# Side-chain choices in an antibody against a 2Fe-2S domain protein

How does an antibody grip a surface where small hydrophobic side chains lie among charges and exposed backbone? It must cover the nonpolar parts while giving buried polar groups new partners in place of water. That is the problem posed by the strands and loops of this site on a 2Fe-2S iron-sulfur cluster binding domain-containing protein.

Target sequence: MAESGKLHAASLAPSGRGFAAPAEQTLLLSALAAGIALPHACRNGTCRSCLRPLHEGAVTYRIEWPGLLPEERASGAWVLPCVAYPCSDVVLGD

Starting antibody Fv: VH: QVQLVQSGAEVKKPGASVKVSCKAFGYTFTTRGIHWVRQAPGQGLEWVGWISPRDGLTNYAQKFQGRVTMTRDTSISTAYMELSRLRSDDTAVYYCARLTLTRDPEDIWGQGTMVTVSS VL: DIQMTQSPSSVSASVGDRVTIACRASESIDLVLNWYQQRPGKAPQLLIYAASSLGSGVPSRFSGSGSGTDFTLTINSLQPEDFATYYCQQSFNVPWTFGGGTKLEIK

In silico complex, binder last:
Amino acid sequence: MAESGKLHAASLAPSGRGFAAPAEQTLLLSALAAGIALPHACRNGTCRSCLRPLHEGAVTYRIEWPGLLPEERASGAWVLPCVAYPCSDVVLGD
Amino acid sequence: QVQLVQSGAEVKKPGASVKVSCKAFGYTFTTRGIHWVRQAPGQGLEWVGWISPRDGLTNYAQKFQGRVTMTRDTSISTAYMELSRLRSDDTAVYYCARLTLTRDPEDIWGQGTMVTVSS
Amino acid sequence: DIQMTQSPSSVSASVGDRVTIACRASESIDLVLNWYQQRPGKAPQLLIYAASSLGSGVPSRFSGSGSGTDFTLTINSLQPEDFATYYCQQSFNVPWTFGGGTKLEIK
Repeated sequence: MAESGKLHAASLAPSGRGFAAPAEQTLLLSALAAGIALPHACRNGTCRSCLRPLHEGAVTYRIEWPGLLPEERASGAWVLPCVAYPCSDVVLGD
Repeated sequence: QVQLVQSGAEVKKPGASVKVSCKAFGYTFTTRGIHWVRQAPGQGLEWVGWISPRDGLTNYAQKFQGRVTMTRDTSISTAYMELSRLRSDDTAVYYCARLTLTRDPEDIWGQGTMVTVSS
Repeated sequence: DIQMTQSPSSVSASVGDRVTIACRASESIDLVLNWYQQRPGKAPQLLIYAASSLGSGVPSRFSGSGSGTDFTLTINSLQPEDFATYYCQQSFNVPWTFGGGTKLEIK
């Protein structure tokens, strides 16, 4: 059972902008709450418009079919912030 | 056990470069960033920068921009920090660290590498 | 850059005392603040993360509080092993920055 209310730190690189990222909220919503615009379109994880590098940290997905290629998902190097929940502090690509 | 082991102390002249290594043990090296933090004798902690071992992306404190290069070799789980054009005020202990605010709330610090720059 | 201002710079106290150390950020860092303990000759060690959460193995006499710009570390019932230097640190924005440190000395 995930810990409710756990707070992680998220940041963008190379710009270095940071934002609070609760474990129970998607990275996209957390960025928007901090006034940071990330590209998004479908918000359901299929269109890949939010796809970006995950430079550090881990995420989880609460949908069965995130729009990640098997290699992308296995590597842990890519993220879909619109449907990704942080499991740790994360660093995302700008 | 998880640990970071750094290369030994260095004595350098002004204008030279130093390259400090930081070898990771006990965890998958590419999963977490490596930070470099220095401490001049009798002074506080100063963040130098960070590298993602996953893809080699770096961020440096502006003070070190143009003089520091952080690299890694994932085949031997080792991060490096190279500082060029050394000056006497670069004399410090340099730490590598895996810093975290995660559900595994422990940081791992290397033992530190003393770099002495003497004219 | 986010500047971290720590006070006091030093404090003398006795075993059993309660000590409070303050840290102020130059702009809001939400809850993204850590406290580190550094004993002489040793690397720093995580004490508090996310403003108030205890690091692994940290005794309950340590507590952290605050949000936004104003944070405190409190040590209840000081023990001999607590005489060290304490640093706050924000990891909200790059560059990560530390406070100037508070040296806790035995009276």

The structures and binding effects described here are plausible, but all are computed and none is measured. Antibody residues are marked heavy or light and numbered sequentially along each chain. Each mutant is compared with the parent sequence, meaning the best design so far.

## Light N93→R

What does a long, charged arginine do in CDR-L3? It is predicted to impair binding. Light N93 hydrogen-bonds to the backbone of target G18, which may call for a shorter side chain. The mutant cannot be placed reliably, so its own contacts are unknown.

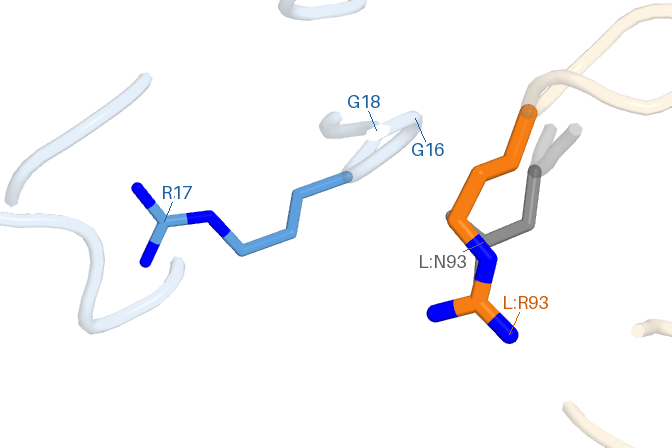
Light N93→R near target G16, R17 and G18, with the old side chain gray, the new one orange and target residues blue. Dashes in these pictures mark polar contacts in a single prediction; some don't hold up in repeat predictions, and the text doesn't count them.

## Heavy S52→N

Can an amide replace this hydroxyl in CDR-H2? Computed binding goes down. Heavy S52 rests against target H55 and hydrogen-bonds to its backbone. Asparagine may be too bulky for that approach, though its position is uncertain.

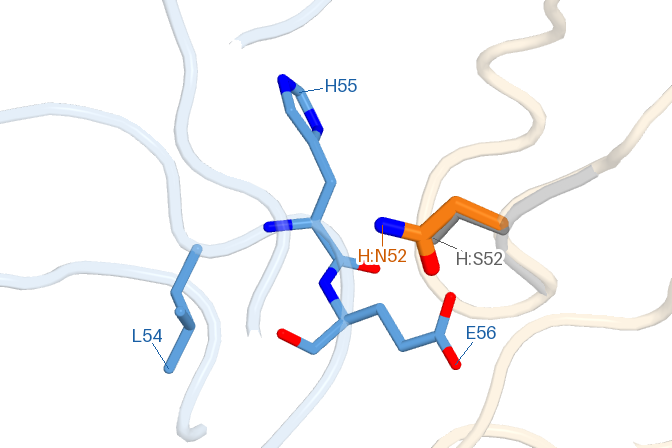
Heavy S52→N, laid onto the parent's pose, with target L54, H55 and E56.

## Heavy R32→K

Are arginine and lysine interchangeable in CDR-H1? The predicted effect is negative. Heavy R32 forms a salt bridge with target E56. Lysine keeps the charge, so arginine's reach or forked tip may matter, but there is no dependable mutant structure to check.

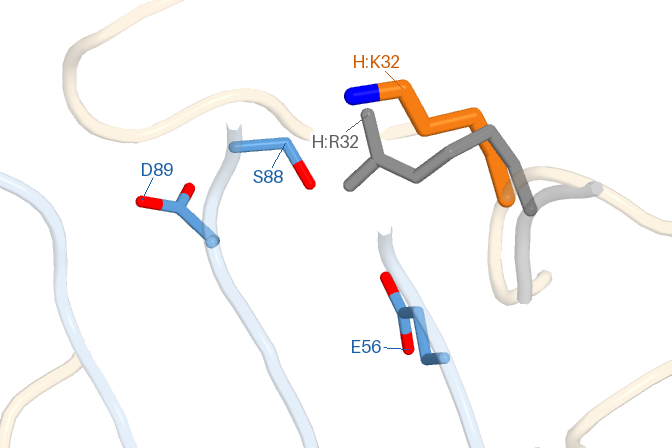
Heavy R32→K with target E56, S88 and D89.

## Light N93→T

How does compact, polar threonine fare in CDR-L3? Predicted binding falls. Its contacts are unresolved, but its branched side chain may be unable to meet the target G18 backbone as asparagine's amide does.

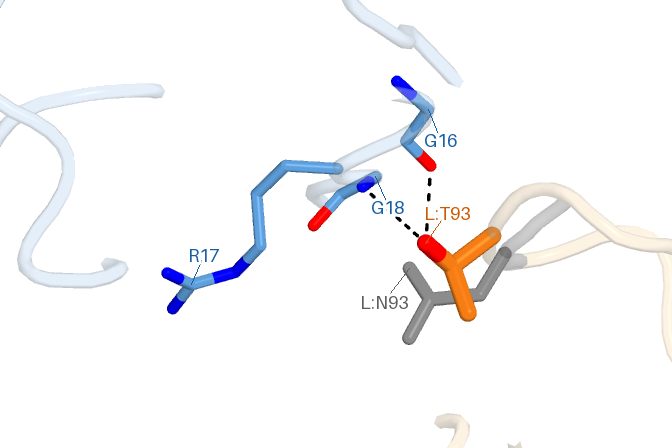
Light N93→T with target G16, R17 and G18.

## Heavy N59→Y

What follows from adding an aromatic ring to CDR-H2? The substitution is predicted to impair binding. Heavy N59 only grazes target A13 and P14, and tyrosine's placement is uncertain, so the contacts do not explain the result.

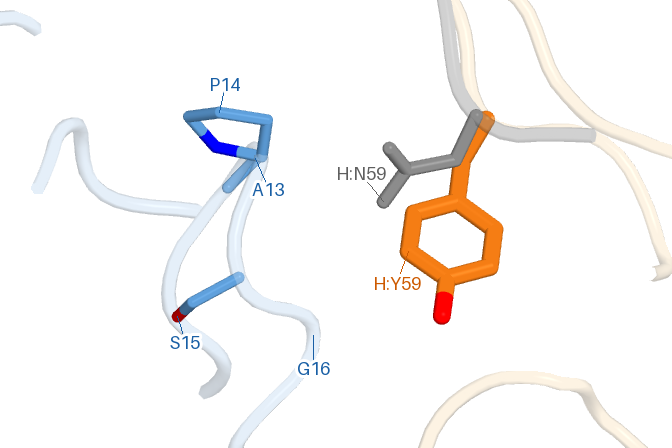
Heavy N59→Y with target A13, P14, S15 and G16.

## Heavy W50→N

And if a large ring in CDR-H2 becomes a small amide? Computed binding drops. Heavy W50 both hydrogen-bonds to target E56 and lies against target V91. Asparagine probably cannot span both roles, although the mutant's model is inconclusive.

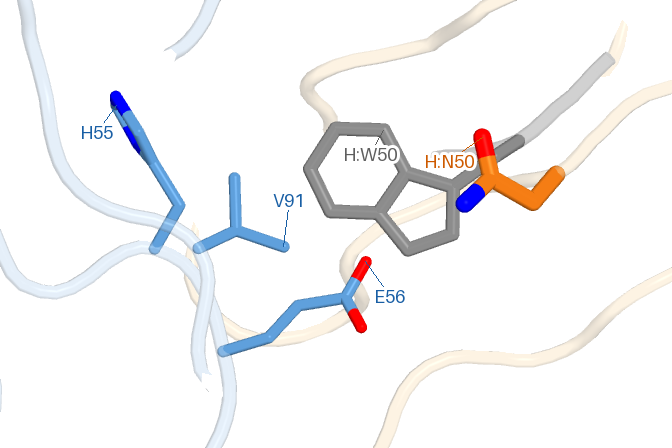
Heavy W50→N with target H55, E56 and V91.

## Heavy R54→S

What happens when this CDR-H2 arginine shrinks to serine? The effect is predicted to be negative. Heavy R54 hydrogen-bonds to the backbone of target L54, G57 and G76, and leans on target G76 and A77. No trustworthy pose emerges for serine, which is presumably too short to bridge these loops.

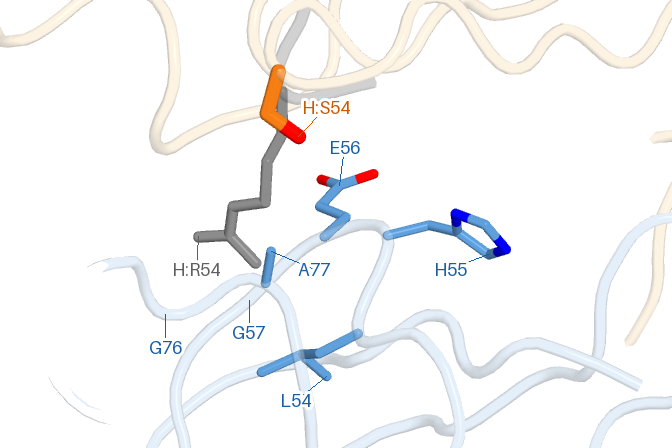
Heavy R54→S, laid onto the parent's pose, with target L54 through G57, G76 and A77.

## Light S91→V

Does hydrophobic valine suit this part of CDR-L3? Modelled binding goes down. Light S91 has only marginal contact with target A9, and without a reliable mutant structure the cause remains open.

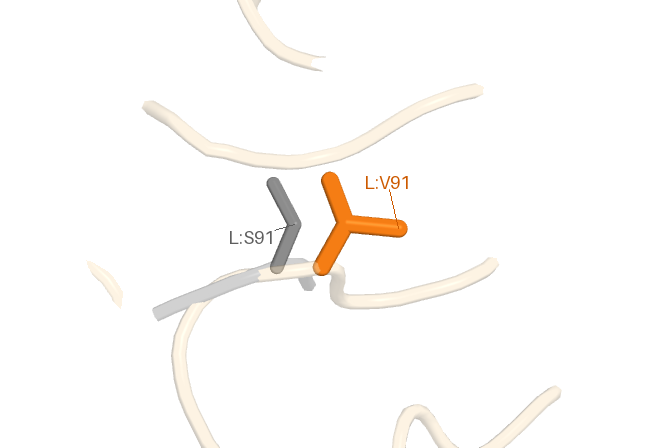
Light S91→V, with no target residue close enough to be drawn.

## Light Y49→F

What comes of removing a framework hydroxyl? It is predicted to impair binding. Light Y49 merely brushes target K6 and the mutant's geometry is unsettled, leaving no clear explanation.

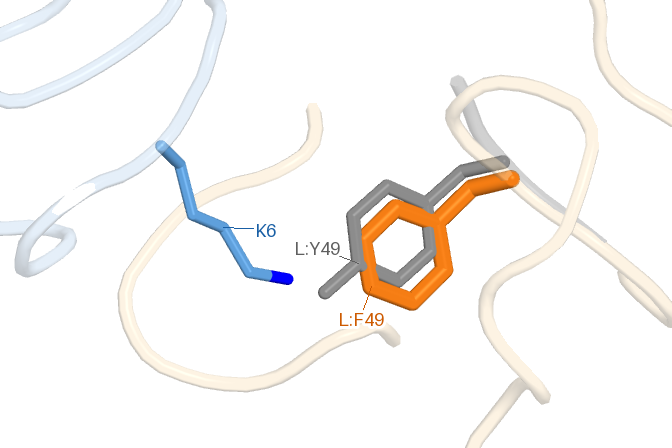
Light Y49→F with target K6.

## Heavy S52→K

Would lysine serve in place of the CDR-H2 serine? The predicted effect is negative. Its pose is uncertain, but like asparagine it is larger than serine, suggesting that space beside target H55 is limited.

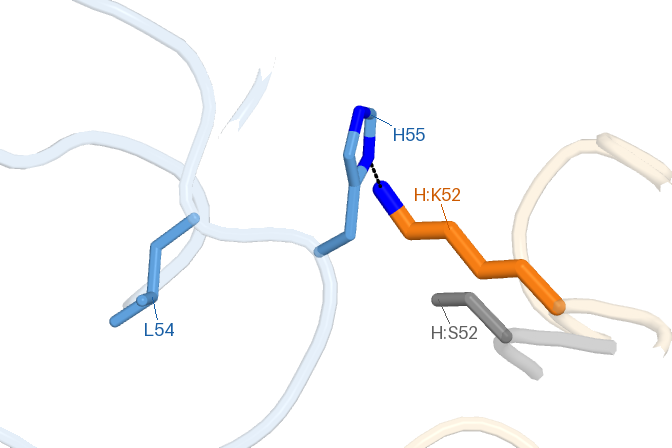
Heavy S52→K with target L54 and H55.

## Heavy T102→F

How does CDR-H3 respond to a large nonpolar ring? Computed binding goes up, and this mutant becomes the parent sequence. Threonine only skims target K6, H8, S88 and D89. Phenylalanine lies along the target strand at L7, H8 and A9, while its backbone hydrogen-bonds to target D89. Covering that strand with a broad ring plausibly explains the gain.

Other contacts shift too. Heavy N59 gains a hydrogen bond to the target P14 backbone, heavy L101 meets target A9, and the heavy R103 backbone bonds to target D89. Light L31 and V32 lose their packing against target L7 and A9, respectively.

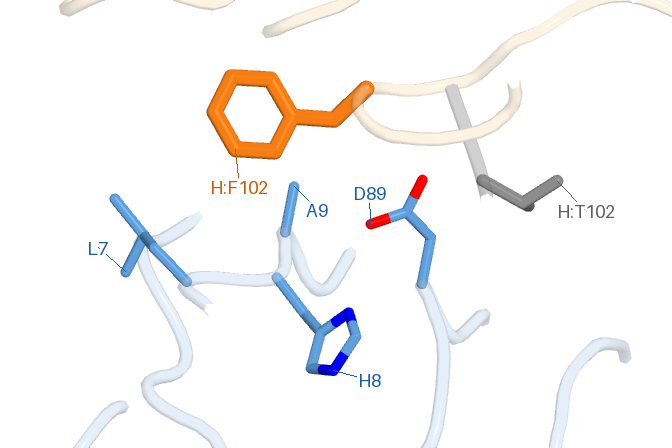
Heavy T102→F, with the old binder laid onto the new pose, beside target L7, H8, A9 and D89.

## Heavy L57→K

What if a CDR-H2 leucine gives way to a charged residue? The predicted effect is strongly negative. Heavy L57 nestles against target A13 and H55. Lysine cannot be positioned with confidence, but burying its charge there would probably be costly.

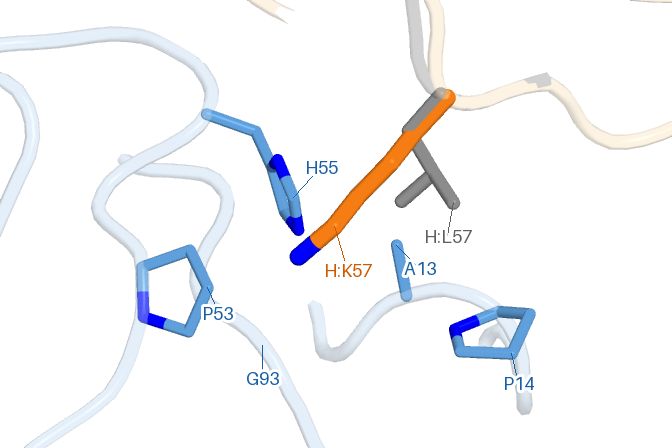
Heavy L57→K, laid onto the parent's pose, with target A13, P14, P53, H55 and G93.

## Light N93→R alongside heavy F102

Does this arginine behave differently in the current parent sequence? Again it is predicted to impair binding. The hydrogen bond to the target G18 backbone gives way to glancing contact with target G16 and R17. Neighbouring light F92 also loses its backbone pairing with target G18, suggesting that the loop's fit is disturbed.

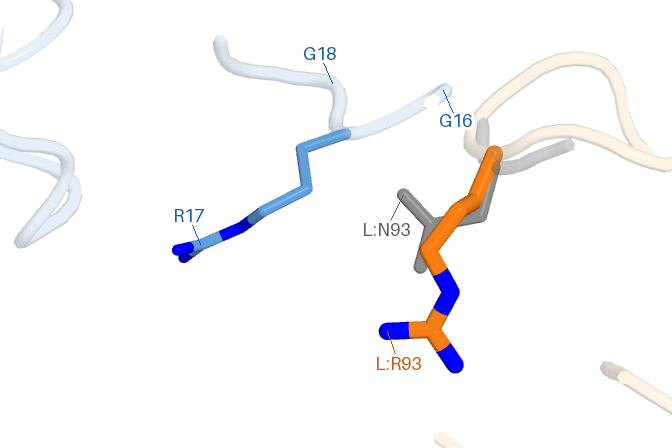
Light N93→R with target G16, R17 and G18.

## Heavy R103→S

What does trading arginine for serine do in CDR-H3? Computed binding rises sharply, and the substitution joins the parent sequence. Arginine packs against target K6, L7 and D89, but brings its positive charge close to that of K6. Serine keeps the backbone hydrogen bond to target D89, adds side-chain bonds to target H8 and D89, and sits against H8.

Relief of repulsion and a better polar fit probably both contribute. Elsewhere, heavy T31 gains backbone pairing with target G57, while light F92 loses packing against target G18.

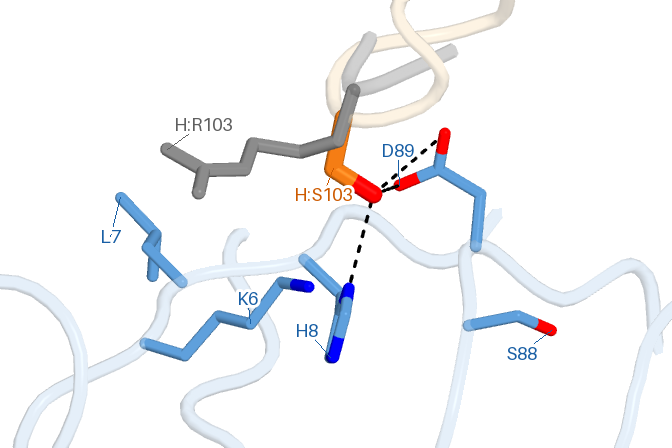
Heavy R103→S with target K6, L7, H8, S88 and D89.

## Heavy R54→W

Can bulky tryptophan stand in for the CDR-H2 arginine? Predicted binding declines. The ring settles against target A77 and W78, but arginine's bonds to the target backbone vanish. Heavy S52 and D55 also lose their hydrogen bonds to target H55, and heavy D55 its packing there. The new nonpolar contacts, including heavy L57 against target P14, apparently cannot compensate.

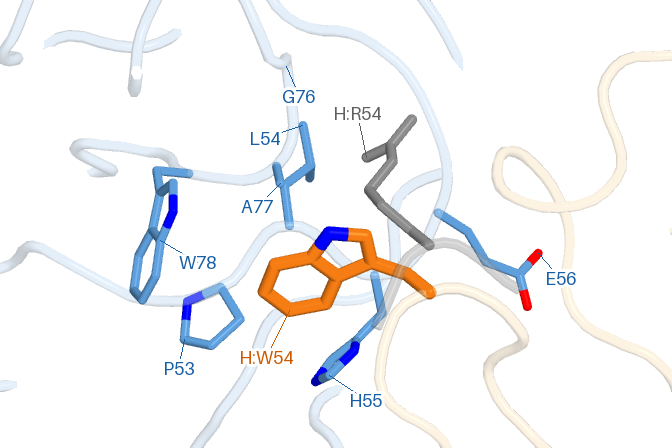
Heavy R54→W with target P53 through E56 and G76 through W78.

## Heavy S103→G

What if this CDR-H3 position has no side chain at all? The predicted effect is negative. Glycine retains the backbone bond to target D89 but gives up serine's other contacts. Heavy F102 loses its hold on target L7, H8 and D89, although heavy T100 now bonds to target D89 and heavy L101 reaches target A10 and S11. Glycine also avoids charge repulsion, so serine seems to add something through its hydroxyl or by steadying the loop.

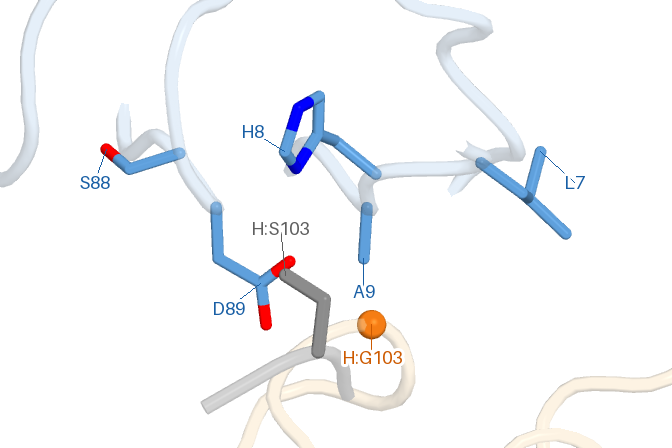
Heavy S103→G with target L7, H8, A9, S88 and D89.

## Light V32→F

How does a larger hydrophobic side chain fare in CDR-L1? It is predicted to improve binding and is kept. Valine has no consistent target contact in the parent sequence, whereas phenylalanine reaches target A9, G18 and F19, probably filling a gap over the strands.

Meanwhile heavy S103 gains packing against target S88 and a bond to the target D89 backbone, and heavy R54 trades packing at target G76 for E56. Heavy T31 loses its bond to target G57, and heavy W50 its packing against target H55.

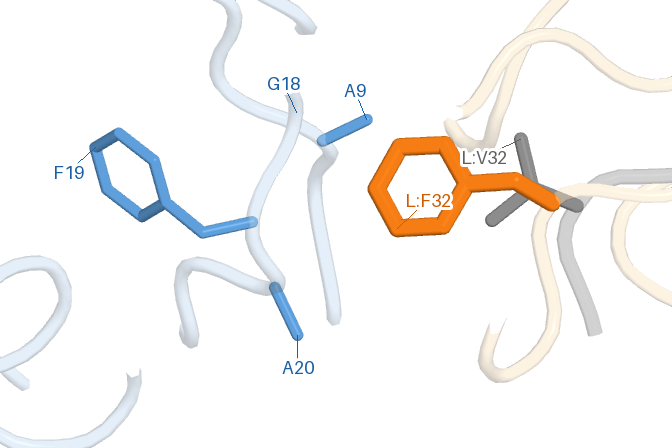
Light V32→F with target A9, G18, F19 and A20.

## What this target wants from a binder

The best design in the series carries heavy T102→F + heavy R103→S + light V32→F. Its predicted binding is far better than that of the start, and its interface is modelled with confidence.

Final sequence: VH: QVQLVQSGAEVKKPGASVKVSCKAFGYTFTTRGIHWVRQAPGQGLEWVGWISPRDGLTNYAQKFQGRVTMTRDTSISTAYMELSRLRSDDTAVYYCARLTLFSDPEDIWGQGTMVTVSS VL: DIQMTQSPSSVSASVGDRVTIACRASESIDLFLNWYQQRPGKAPQLLIYAASSLGSGVPSRFSGSGSGTDFTLTINSLQPEDFATYYCQQSFNVPWTFGGGTKLEIK

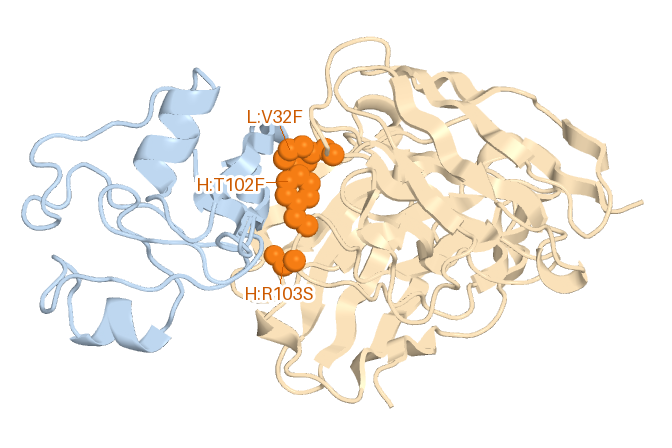
The whole final complex, with the target pale blue, the binder pale orange and side chains that differ from the start as orange spheres.

Over the target's strands, the predictions favor aromatic cover: phenylalanine at heavy 102 for target L7 through A9, and at light 32 for target A9, G18 and F19. Beside target H8 and D89, they favor a small hydrogen-bonding serine at heavy 103.

Around target H55 and E56, they favor keeping the heavy R32 salt bridge, the ring of heavy W50, small heavy S52, the backbone-bonding reach of heavy R54 and nonpolar heavy L57. Asparagine is preferred at light 93, and heavy N59, light Y49 and light S91 each outrank the one alternative tried.

The predictions argue most strongly against lysine at heavy 57 and against arginine at heavy 103, near target K6. They also discourage enlarging heavy 52 or giving up the side-chain hydrogen bonds of heavy 54 and 103.